User: The target is an ABM domain-containing protein: MSIVVINALSVPEGQGEELEARFAARKHAVDTAEGFEGFNLLRPTGDNTQYFVYTQWASREDYENWRDSRDNAAAHASEDGKPRKPVASGSDLLEFDIVEL

The starting design is an 80-residue minibinder: SLRKKLIADIRKDFPAPDGEQHSIGVVLDKGRYRLALLVHNQANGYGYGRFVPYSSKSLKEAVKEAEKRSKSLKPDDFYD

Where do they meet?

Expert: Binder strands lie against the target's helical stretch around Arg70 and Ala74 and its loop from Ala77 to Pro86, while a binder turn reaches target Asn7 and Phe23. All structures and binding outcomes here come from computation, not measurement.

User: What comes of swapping the binder's proline 17 to lysine, leucine 38 to phenylalanine and phenylalanine 78 to methionine?

Expert: Predicted affinity decreases, so the start remains the baseline, the design each swap is made on. There, Pro17 touches target Ser89 and Leu38 rests against target Arg70, Ala73 and Ala74. The variant has no reliable placement to explain the loss.

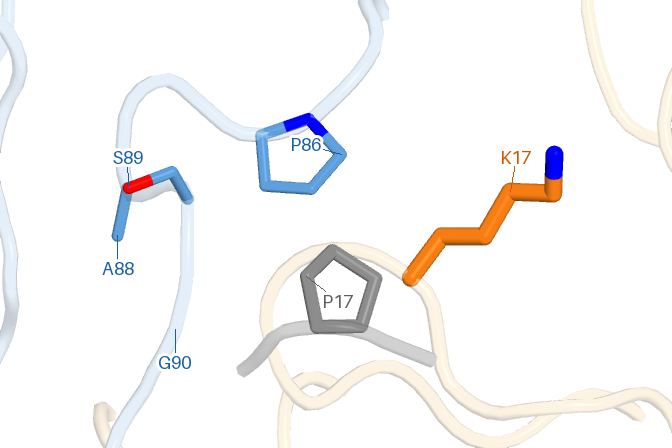
Proline 17 to lysine, overlaid on the earlier pose near target Pro86 and Ser89, with the old side chain gray, the new orange and target residues blue. The close-ups each come from a single predicted structure, whose polar contacts are dashed; the text follows the consensus of the predictions, so the two can differ.

User: And arginine 11 to phenylalanine, glycine 31 to asparagine and glutamine 42 to proline?

Expert: This design is predicted to bind much more tightly and becomes the baseline. Phe11 replaces a like-charge encounter with target Arg70 by packing. Pro42 keeps contact with target Arg67 and adds a backbone hydrogen bond to target Trp66, perhaps by stiffening the turn. Asn31 makes no lasting contact. No swap earns sole credit.

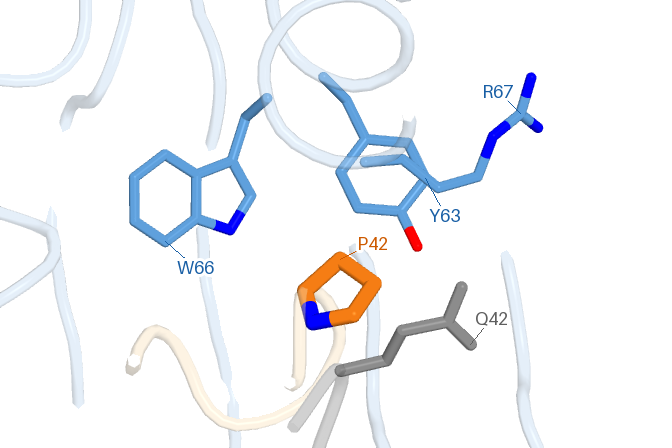
Glutamine 42 to proline beside target Trp66 and Arg67.

User: How about proline 42 to arginine with arginine 50 to tyrosine?

Expert: The pair is predicted to diminish binding. Tyr50 removes a positive charge near target Lys82, but Arg42 loses the bond to target Trp66, which may matter more.

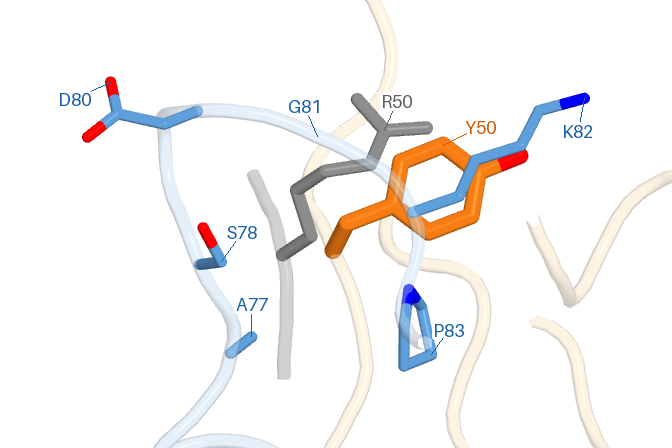
Arginine 50 to tyrosine near target Ser78, Lys82 and Pro83.

User: What about histidine 22 to leucine with arginine 50 to tyrosine?

Expert: Predicted affinity increases, and both swaps join the baseline. Tyr50 lies against target Glu79, Gly81 and Lys82, plausibly easing repulsion, while position 22 has no stable contact either way. This suggests Arg42 is the previous design's liability.

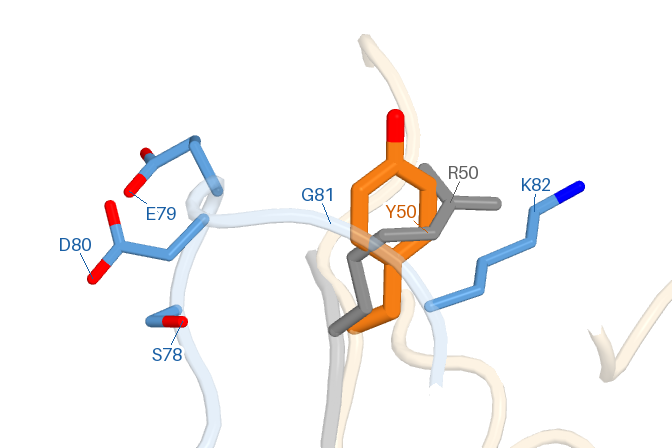
Arginine 50 to tyrosine beside target Glu79, Gly81 and Lys82.

User: And phenylalanine 11 to arginine with proline 42 to arginine?

Expert: That design is predicted to bind far more weakly. Phe11 has no lasting contact in this baseline; Arg11 forms a salt bridge with target Asp68 but approaches the target's positive Arg70. Arg42 trades the backbone bond to target Trp66 for one to target Tyr63.

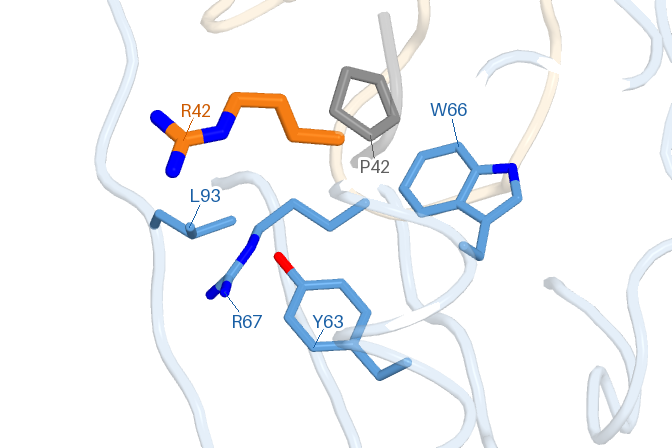
Proline 42 to arginine near target Tyr63, Trp66 and Arg67.

User: What of glutamate 20 to arginine, serine 23 to arginine and proline 42 to isoleucine?

Expert: Predicted affinity decreases sharply. In the baseline, Glu20 touches target Pro86 and Ser23 grazes target Arg70. Added positive charge or the lost proline could hurt, but the new arrangement is too uncertain to tell.

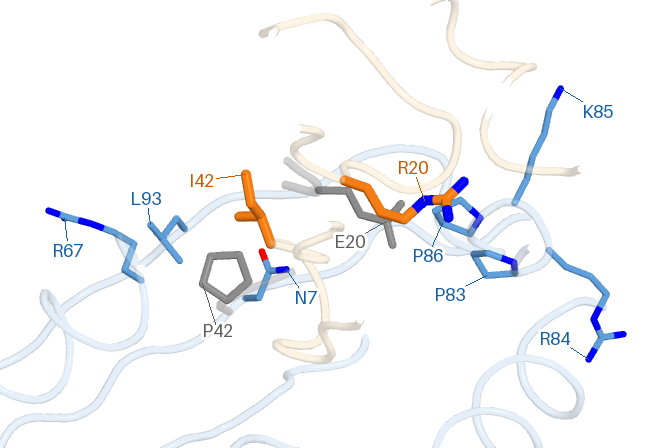
Proline 42 to isoleucine and glutamate 20 to arginine, overlaid on the earlier pose near target Arg67 and Pro86.

User: Glycine 45 to isoleucine and tyrosine 46 to aspartate?

Expert: These are predicted to diminish binding greatly. Ile45 contacts target Val30 and Phe39 but forfeits glycine's backbone hydrogen bonds with target Ala29 and Val30. Asp46 exchanges packing against target Arg26 for a salt bridge, apparently too little compensation.

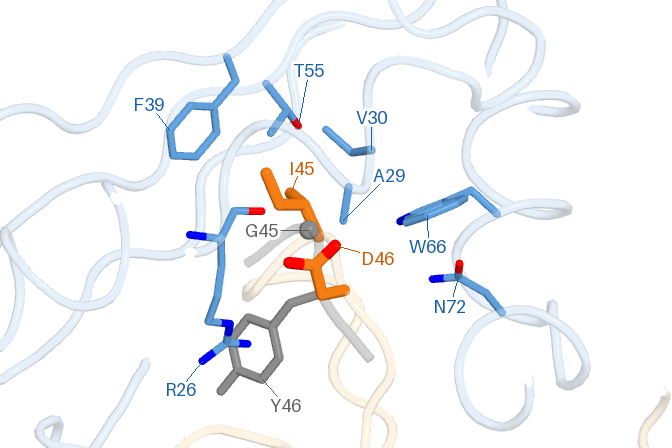
Glycine 45 to isoleucine and tyrosine 46 to aspartate near target Arg26, Val30 and Phe39.

User: How do leucine 38 to glycine, proline 42 to tryptophan and glycine 45 to tyrosine fare?

Expert: The design is predicted to bind much more weakly. Gly38 nearly loses touch with target Ala73 and Ala74. Both new rings reach target Trp66, but the backbone bonds at binder positions 42 and 45 vanish and the binder shifts, possibly displaced by their bulk.

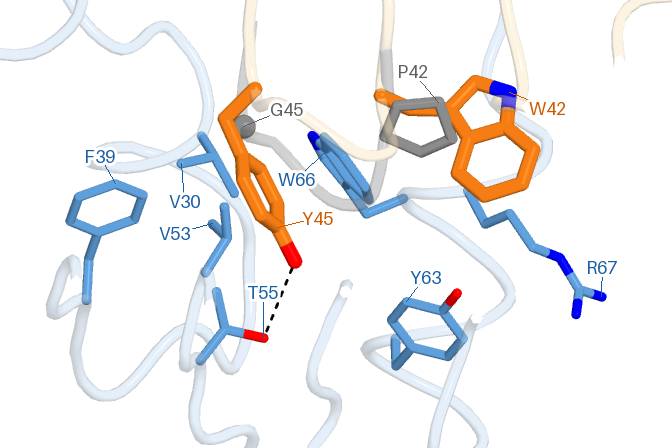
Glycine 45 to tyrosine and proline 42 to tryptophan near target Val30, Thr55 and Trp66.

User: And leucine 6 to alanine, tyrosine 46 to lysine and glycine 49 to alanine?

Expert: Predicted affinity decreases steeply. With no dependable pose, the causes are guesses: Ala6 offers less packing against target Arg70 and Ala74, Lys46 may repel target Arg26, and Ala49 may disturb backbone pairing with target Ser78.

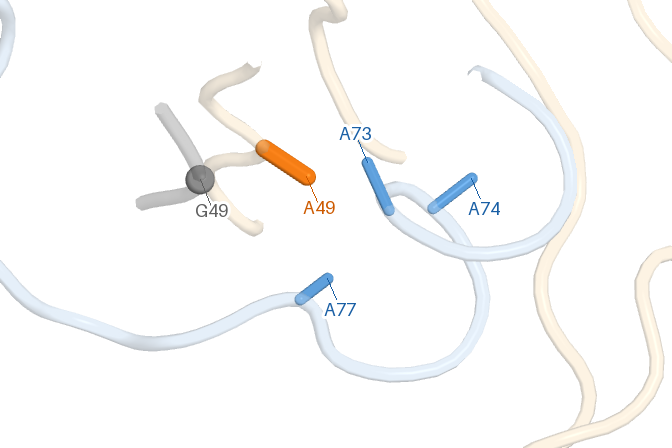
Glycine 49 to alanine near target Ala73, Ala74 and Ala77.

User: What about glycine 45 to alanine with tyrosine 79 to histidine?

Expert: Together they are predicted to diminish binding severely. Baseline Gly45 pairs with the target backbone, and Tyr79 spans target Pro83 to Pro86. The variant's placement is uncertain, so either could be responsible.

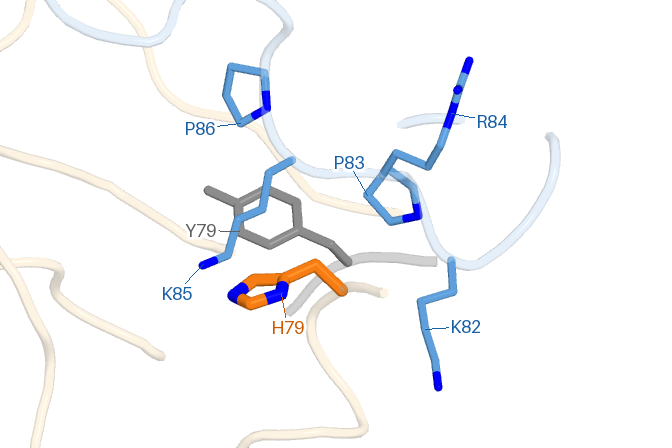
Tyrosine 79 to histidine beside target Lys82 through Pro86.

User: Tyrosine 50 to histidine and phenylalanine 78 to arginine?

Expert: A large decrease in affinity is predicted. His50 shrinks the ring lying along the target loop, and Arg78 brings positive charge where phenylalanine brushes target Lys82. No trustworthy pose confirms either explanation.

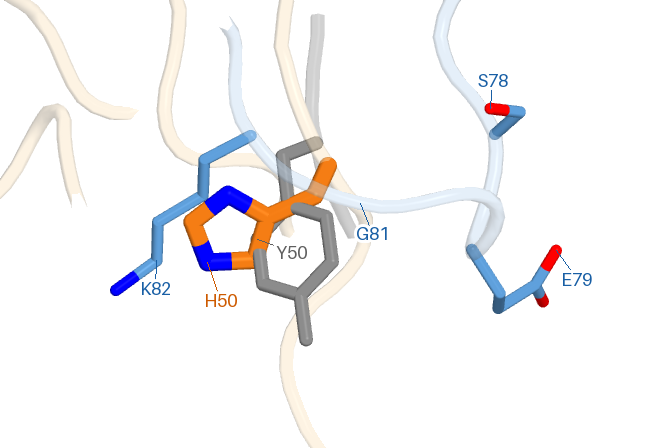
Tyrosine 50 to histidine, overlaid on the earlier pose near target Glu79 and Lys82.

User: How about lysine 12 to arginine and glutamine 21 to alanine?

Expert: This design is predicted to bind more weakly. Position 12 has no settled contact before or after, so the likelier cause is losing Gln21's hydrogen bond to target Arg70, which a methyl group cannot make.

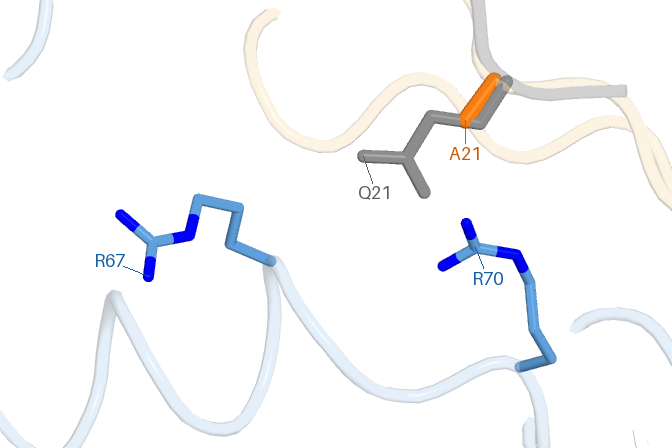
Glutamine 21 to alanine near target Arg67 and Arg70.

User: And proline 42 to methionine, tyrosine 50 to alanine and proline 75 to alanine?

Expert: Predicted affinity decreases greatly. Pro75 has no regular contact, so suspicion falls on losing Pro42 beside target Trp66 and Tyr50 against the target loop, though the variant cannot be placed reliably.

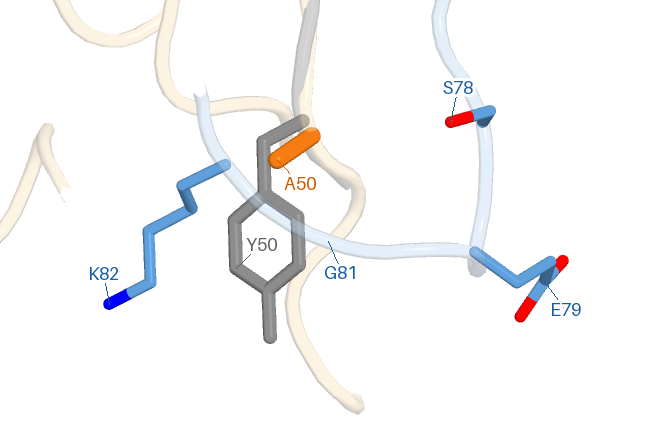
Tyrosine 50 to alanine near target Glu79, Gly81 and Lys82.

User: What of glycine 19 to proline, glutamate 20 to aspartate and glutamine 21 to methionine?

Expert: The trio is predicted to diminish binding sharply. Proline could strain the binder loop near target Ser91, aspartate shortens the reach toward target Pro86, and methionine lacks the amide suited to target Arg70. The actual new contacts are unresolved.

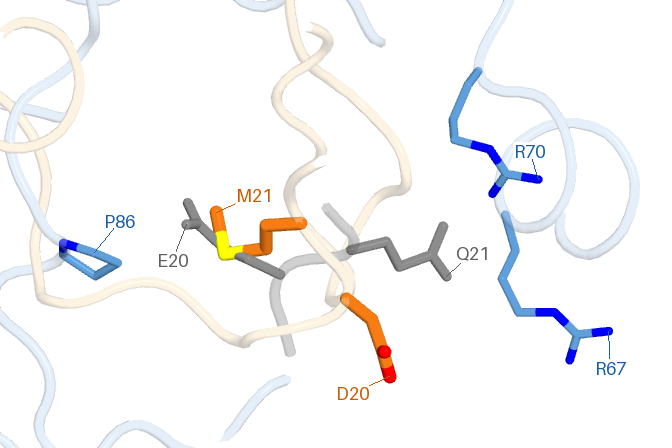
Glutamine 21 to methionine and glutamate 20 to aspartate, overlaid on the earlier pose near target Arg70 and Pro86.

User: Leucine 2 to asparagine and phenylalanine 11 to arginine?

Expert: These are predicted to boost binding, and both enter the baseline. Neither position holds a steady contact before or after, so direct contacts don't explain it. Elsewhere, binder Asp18 takes over from Pro17 in hydrogen bonding to target Ser91. Phe11 thus looks dispensable, pointing to Arg42 in the earlier double-arginine setback.

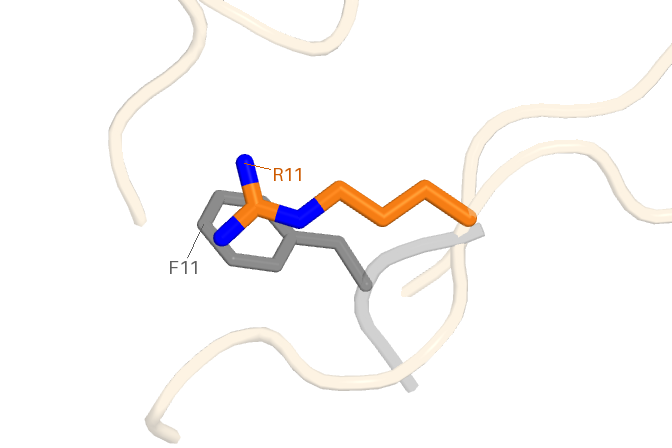
Phenylalanine 11 to arginine, with no target residue near enough to draw.

User: And asparagine 44 to alanine, glycine 45 to methionine and glycine 49 to valine?

Expert: That design is predicted to bind far more weakly. Ala44 loses the hydrogen bond to target Asn7. Met45 and Val49 gain hydrophobic contacts but give up backbone bonds with target Val30 and Ser78, respectively, suggesting that side chains here hold the backbones apart.

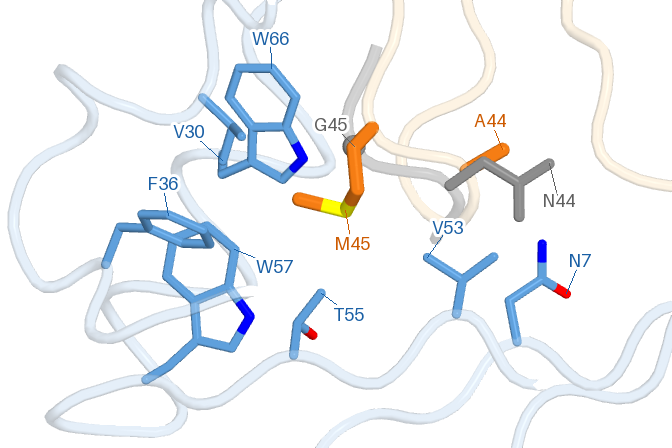
Glycine 45 to methionine and asparagine 44 to alanine near target Asn7, Val30 and Trp66.

User: Which design comes out best?

Expert: This one, predicted to bind much more tightly than the start: SNRKKLIADIRKDFPAPDGEQLSIGVVLDKNRYRLALLVHNPANGYGYGYFVPYSSKSLKEAVKEAEKRSKSLKPDDFYD

It carries Asn2, Leu22, Asn31, Pro42 and Tyr50, with Arg11 restored, and its interface is modelled with confidence.

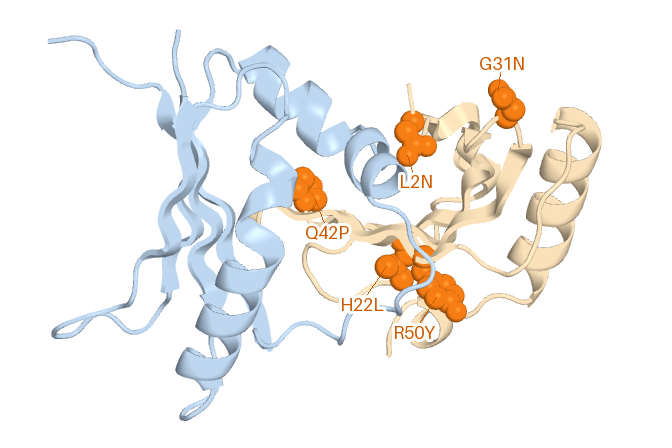
The final complex, with the target pale blue, the binder pale orange and side chains differing from the start as orange spheres.

User: What does this target want from a binder?

Expert: The predictions favor close backbone contact: proline at binder position 42 beside target Trp66, and glycines at 45 and 49 pairing with target Val30 and Ser78. They favor tyrosines at 50 and 79 along the target loop, leucines at 6 and 38 against target Ala74, and amides at 21 and 44 for target Arg70 and Asn7. Since the swaps come in groups, each preference is an inference. The predictions argue against replacing Pro42, trimming those packing or amide side chains, adding positive charge near target Arg70 or Lys82, and filling the glycine positions at the cost of backbone hydrogen bonds.